Notebook: a nanobody against a DUF4189 domain-containing protein

The target is a DUF4189 domain-containing protein from an unclassified Symploca.

Target sequence: MDKLTPFCLATTLLAVATPAALAGNATNSPLDCQESGDTIQLMGSSDPSTKTEIFRWEKNIFPGDSAENLCEQTIENLTAAVSYGEVGEENFYLRIAKNAGVNNLCLATIDSECRRILFELLPNQTQPVEAYLKRKYSVASATDERGFERGSYRVRSRFLFWQQ

Starting binder, a nanobody, with each chain numbered straight through from its first residue: QVQLQESGGGLVQAGGSLRLSCAASGSTFSIVAMGWYRQAPGKEREQVAGIRNTGVIKYADSVKGRFTISRDNDTVYLQMNSLKPEDTAVYYCAALSLVRGGRPGLEYYWGQGTQVTVSS

Every structure and every binding effect described here is computed; none has been measured at the bench.

The first step is E107K, in the binder's CDR3. In the starting design, E107 hydrogen-bonds to T27 and S29 of the target and to the backbone of N28, and it lies against all three residues. For E107K, the model expects binding to fall, by a plain margin. K107 keeps only a slight contact with the target's N28 and P30. The likely reason is the loss of the hydrogen bonds that the acid makes to this polar loop. The starting design remains the running best, with E107 in place.

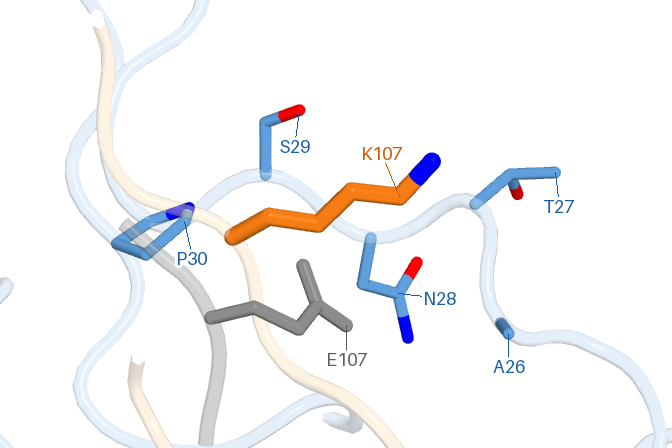
Close-up of E107K beside target residues A26, T27, N28, S29 and P30, with the old side chain in gray, the new one in orange and the target in blue. Throughout, dashed lines are the polar contacts of just the one model drawn; the text goes by what most predictions agree on, which may be fewer bonds.

The next step is G35I, in CDR1. G35 has no side chain and only grazes F161 of the target. G35I in the binder, when compared with the running best, produces tighter predicted binding, a plain gain. I35 now rests against the target's F161, and the binder's R52 and K58 reach that ring too, while L96 meets L160. Y108 gives up its contacts with F161 in exchange. A hydrophobic side chain next to an aromatic ring probably accounts for much of the gain. G35I is carried forward in the new running best.

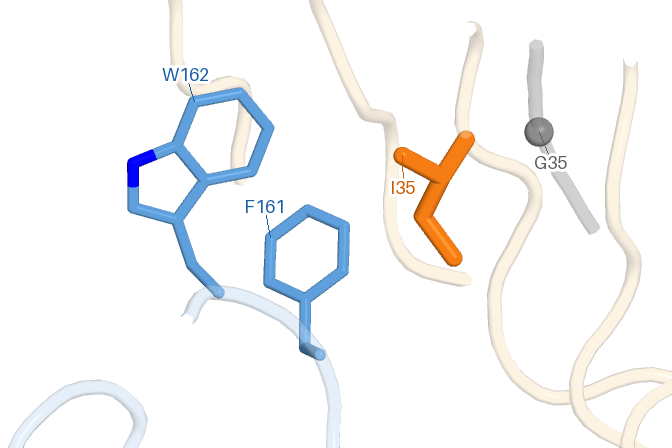
Close-up of G35I beside target residues F161 and W162.

Two CDR3 replacements come together in this step, L98D/E107K. L98 packs against the target's S83, and E107 again holds T27, N28 and S29 through hydrogen bonds and close contact. Under L98D/E107K, affinity for the target is predicted to go up, again plainly. D98 hydrogen-bonds to S83 and also touches T79, while K107 hydrogen-bonds to S29. Elsewhere, the binder's R52 and N53 gain hydrogen bonds to the backbone of V87 and S83, though A33, I35 and K58 lose their contact with F161. An acid can pair with the polar S83 in a way leucine cannot, which may help, but the pair is tested only as a pair and neither half can be given the credit. Both replacements join G35I in the running best.

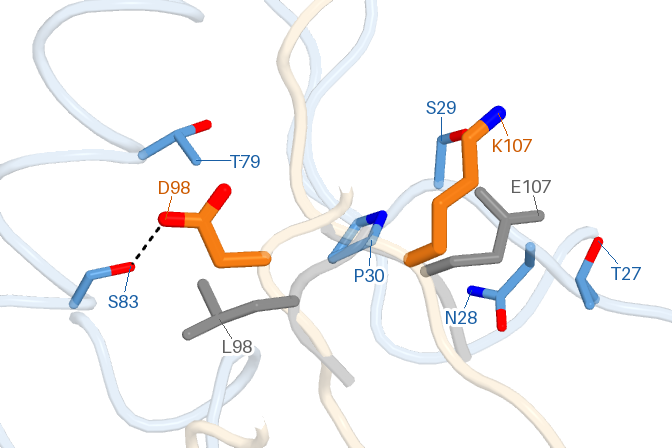
Close-up of L98D/E107K beside target residues T27, N28, S29, P30, T79 and S83.

In CDR2, the step is N53T. The side chain of N53 hydrogen-bonds to the backbone of the target's S83. Tagged N53T, the binder is now predicted to bind the target far less readily. T53 has no lasting contact with the target, and the one gain elsewhere is K107 of the binder resting on T27. Threonine is polar too, but shorter, so it may fail to reach S83; that one lost bond may not explain the whole drop. N53 stays, and the running best is unchanged.

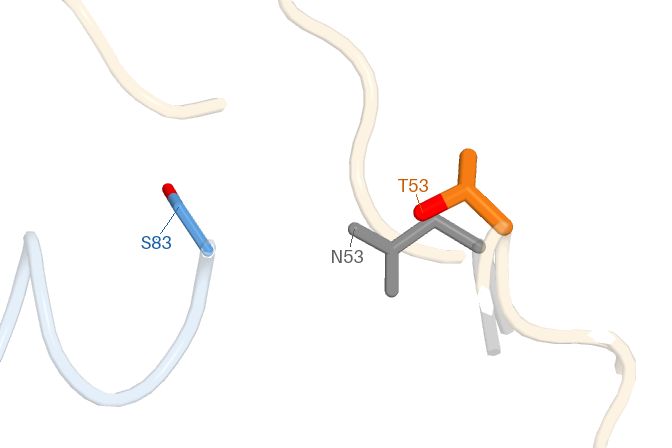
Close-up of N53T beside target residue S83.

V56I, also in CDR2, is a small change in size. V56 lies against E89 of the target. Due to V56I, the predicted interaction is essentially undisturbed. I56 rests on the same E89, and no other contact changes. The two side chains are both hydrophobic and close in size, so the similar result is unsurprising. The running best keeps V56.

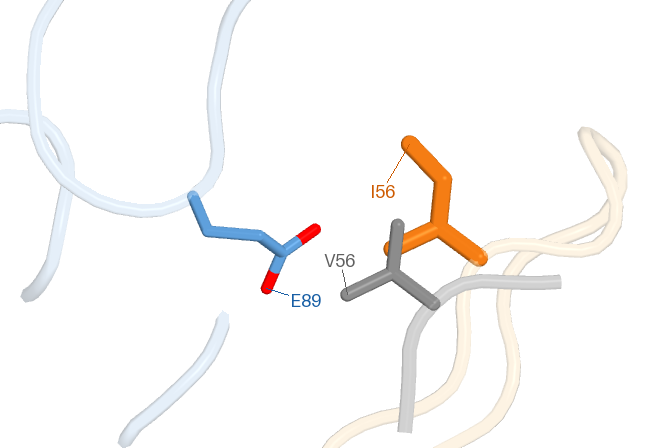
Close-up of V56I beside target residue E89.

The next step pairs R52F in CDR2 with P104K in CDR3. R52 forms a salt bridge with the target's E89, hydrogen-bonds to the backbone of V87 and packs against E89 and F161; P104 sits against E76. For R52F/P104K, the model expects binding to fall a long way. F52 still lies on E89 but cannot form the salt bridge, and K104 finds no steady partner, even with the acidic E76 close to where the proline sat. N53 also loses its hydrogen bond to S83, while I35 gains contact with W162. The missing charge pair at E89 is a likely part of the cost, though this step cannot divide the loss between the two replacements. R52 and P104 both stay.

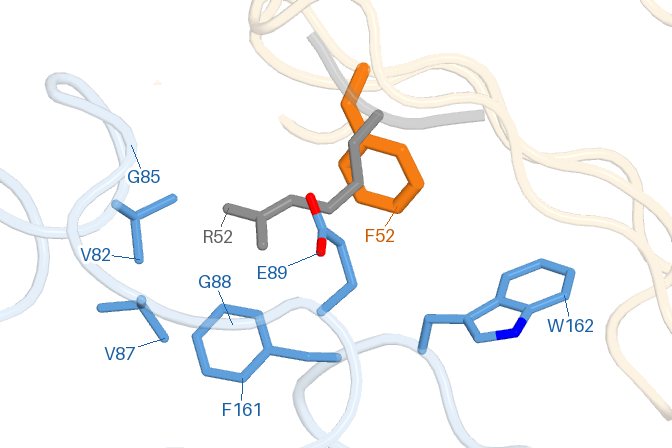
Close-up of R52F, from the step that also carries P104K, beside target residues V82, G85, V87, G88, E89, F161 and W162.

In CDR1, the step is M34W. M34 has no steady contact with the target. M34W in the binder, when compared with the running best, produces tighter predicted binding, by a plain margin. W34 itself does no more than brush F161. The larger changes are elsewhere: A33 packs on F161 again, and R100 of the binder forms a salt bridge with the target's D32 and a hydrogen bond to the backbone of L31. Against that, K58 loses a salt bridge with E90, V32 leaves V82 and D98 leaves T79. Perhaps the bulky tryptophan acts indirectly, by favoring a binder shape that brings R100 to D32, but the contacts do not prove it. M34W is carried forward.

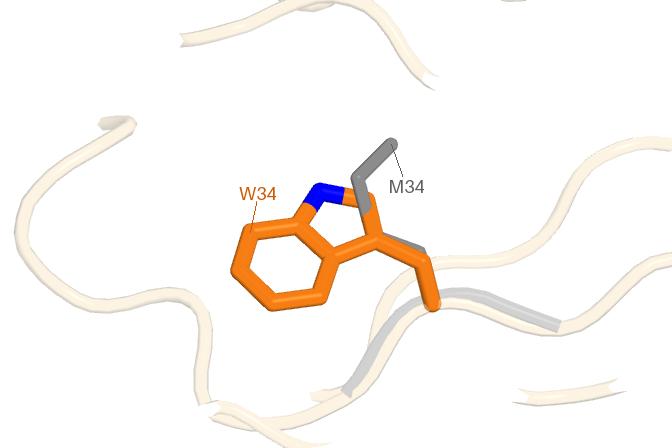
Close-up of M34W, with the old binder laid onto the new pose and no target residue near enough to be drawn.

G105P changes a CDR3 glycine. G105 touches the target's I75 and T79 only lightly. Under G105P, affinity for the target is predicted to go down sharply. P105 makes fuller contact with both residues, yet R100 loses its links to L31 and D32, and A33 leaves F161. Proline is bulkier and more rigid than glycine, so it may force the loop out of the shape that R100 needs. G105 stays in the running best.

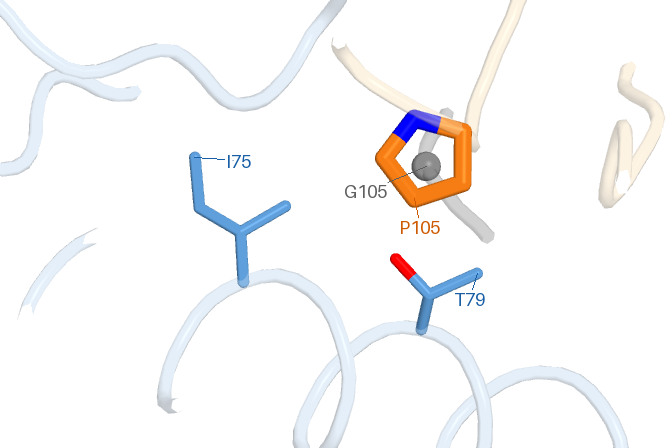
Close-up of G105P beside target residues I75 and T79.

At the end of CDR2, the step is Y59R. Y59 has a slight contact with W162 of the target. Tagged Y59R, the binder is now predicted to bind the target less readily, a plain loss. R59 touches W162 just as lightly, so the contacts at this position do not explain the result. Elsewhere, K58 gains a salt bridge with E90, but R100 loses its salt bridge with D32 and R103 its own with E76, and those losses may weigh more. Y59 is kept.

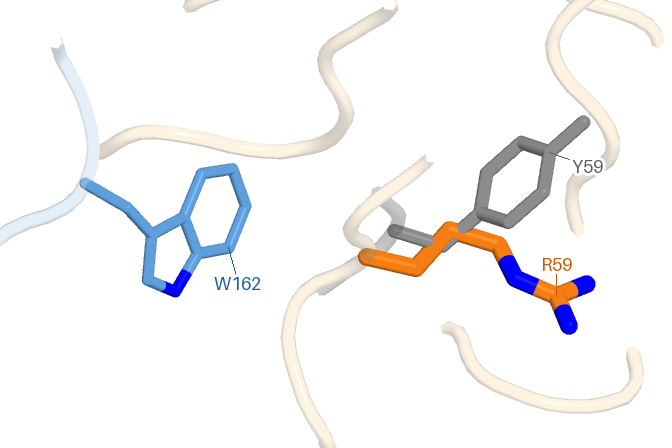
Close-up of Y59R beside target residue W162.

R52F now comes by itself. In the running best, the binder's R52 forms a salt bridge with E89, hydrogen-bonds to the backbone of V82 and packs on F161. Due to R52F, the predicted interaction is plainly undermined. F52 lies against E89 without pairing with its charge, and a new hydrogen bond from T54 to E89 does not make up the difference. Phenylalanine is neutral, so losing the charge pair is the simplest explanation. R52 remains.

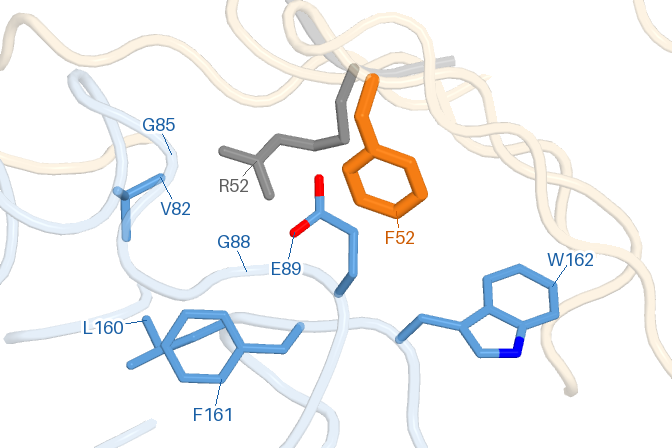
Close-up of R52F beside target residues V82, G85, G88, E89, L160, F161 and W162.

The step at position 100, in CDR3, is R100Y. R100 bridges two acids of the target, D32 and E72, hydrogen-bonds to the backbone of L31 and packs on I75. For R100Y, the model expects binding to fall, by a plain margin. The binder shifts on the target, and Y100 now meets I117 and E120, with a hydrogen bond to E120. A33 also loses F161. Tyrosine carries no positive charge to pair with D32 and E72, which probably matters most here. R100 stays.

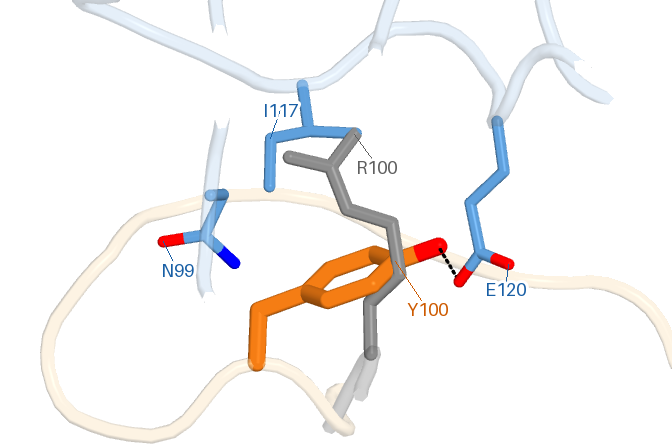
Close-up of R100Y beside target residues N99, I117 and E120, with the old binder laid onto the new pose.

G105H returns to the CDR3 glycine, which still only grazes I75 and T79 of the target. G105H in the binder, when compared with the running best, produces looser predicted binding, a plain loss. H105 touches the same two residues no more firmly. The binder's R103 gains contact with E72 and E76, and D98 with T79, but R100 loses L31, D32 and E72. Any side chain here takes up room that glycine leaves free, which may be what disturbs R100. The running best keeps G105.

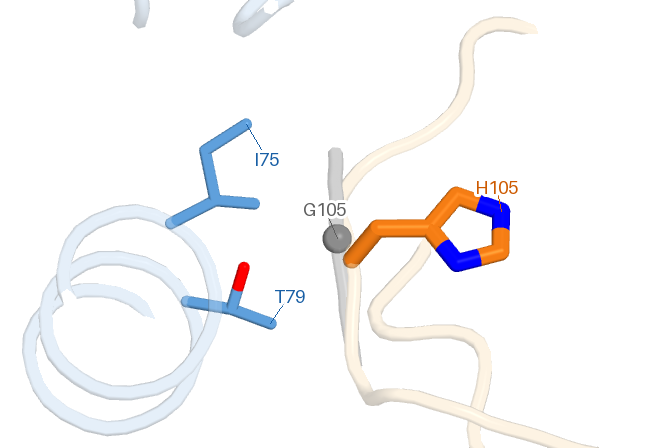
Close-up of G105H beside target residues I75 and T79.

D98E, in CDR3, keeps the charge and lengthens the side chain. D98 hydrogen-bonds to the target's S83. Under D98E, affinity for the target is predicted to go down plainly. E98 keeps the hydrogen bond to S83 and adds contact with T79, but the binder shifts, and R100 loses its links to L31, D32 and E72. The extra length may push the loop away from its better position. D98 is retained.

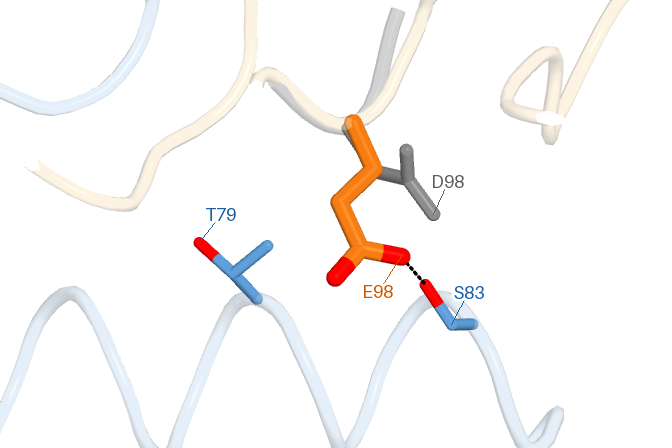
Close-up of D98E beside target residues T79 and S83.

K107I is the next replacement in CDR3. K107 has a light contact with N28 and P30 of the target. Tagged K107I, the binder is now predicted to bind the target about as before. I107 rests on T27. Elsewhere, Q47 gains a hydrogen bond to the backbone of W162 and K58 a salt bridge with E90, while R100 loses its salt bridge with E72. Since K107 makes so little contact, its charge probably counts for little here. K107 stays in the running best.

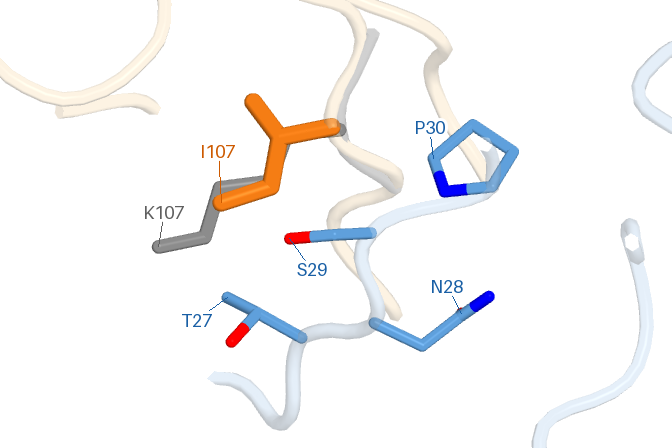
Close-up of K107I beside target residues T27, N28, S29 and P30.

I51G removes a side chain in CDR2. I51 makes only a faint contact with the target's F161. Due to I51G, the predicted interaction is severely undermined. The model no longer settles on a placement of the binder that can be trusted, so no new contacts can be read. Such a faint contact does not explain so large a loss; the hydrophobic side chain may instead help to hold the binder's own loop in shape. I51 stays.

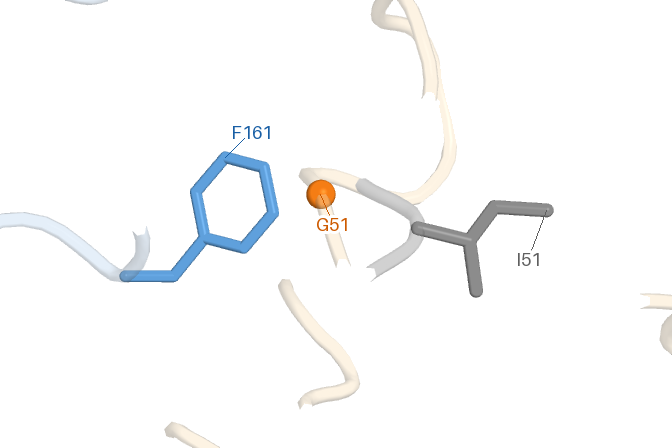
Close-up of I51G beside target residue F161, with the variant laid onto the earlier design's pose.

The overall best is therefore the design that carries M34W, G35I, L98D and E107K, and it is predicted to bind far better than the starting design.

Final binder sequence: QVQLQESGGGLVQAGGSLRLSCAASGSTFSIVAWIWYRQAPGKEREQVAGIRNTGVIKYADSVKGRFTISRDNDTVYLQMNSLKPEDTAVYYCAALSDVRGGRPGLKYYWGQGTQVTVSS

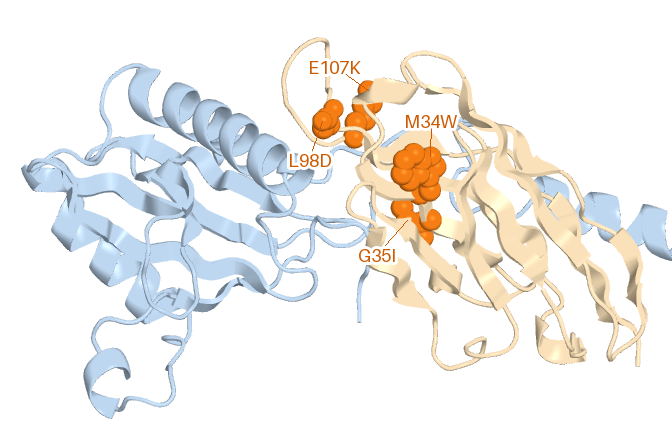
The whole final complex, with the target in pale blue, the binder in pale orange and the side chains that differ from the start shown as orange spheres.

Taken together, the predictions favor a binder that answers this target's acids with arginine. R52 pairs with E89, and phenylalanine there loses both times it is tried, once alone. R100 pairs with D32 and E72, and a neutral tyrosine is no substitute. R103 also pairs with E76, though position 103 is never varied.

Around S83, the predictions favor short polar side chains of the right length: N53 rather than threonine, and D98 rather than glutamate. The gain that brought in D98 came together with E107K, so its own share is uncertain. Position 107 looks more forgiving. Lysine there lost by itself in the starting design but was part of a winning pair later, and isoleucine then did about as well.

The target's F161 and W162 offer an aromatic surface that suits hydrophobic contact. Isoleucine at position 35 is favored over glycine, and position 56 accepts valine or isoleucine equally against nearby E89. L106 packs among P30, L31, T79, V82 and F159 in the final model, but no replacement tests it.

Some positions matter without touching the target much. The predictions favor tryptophan at 34, isoleucine rather than glycine at 51, tyrosine rather than arginine at 59, and glycine at 105, where both proline and histidine lose. The main things to avoid are giving up the arginines that face the acids and adding bulk at position 105; extra contact there did not compensate when R100 lost its partners.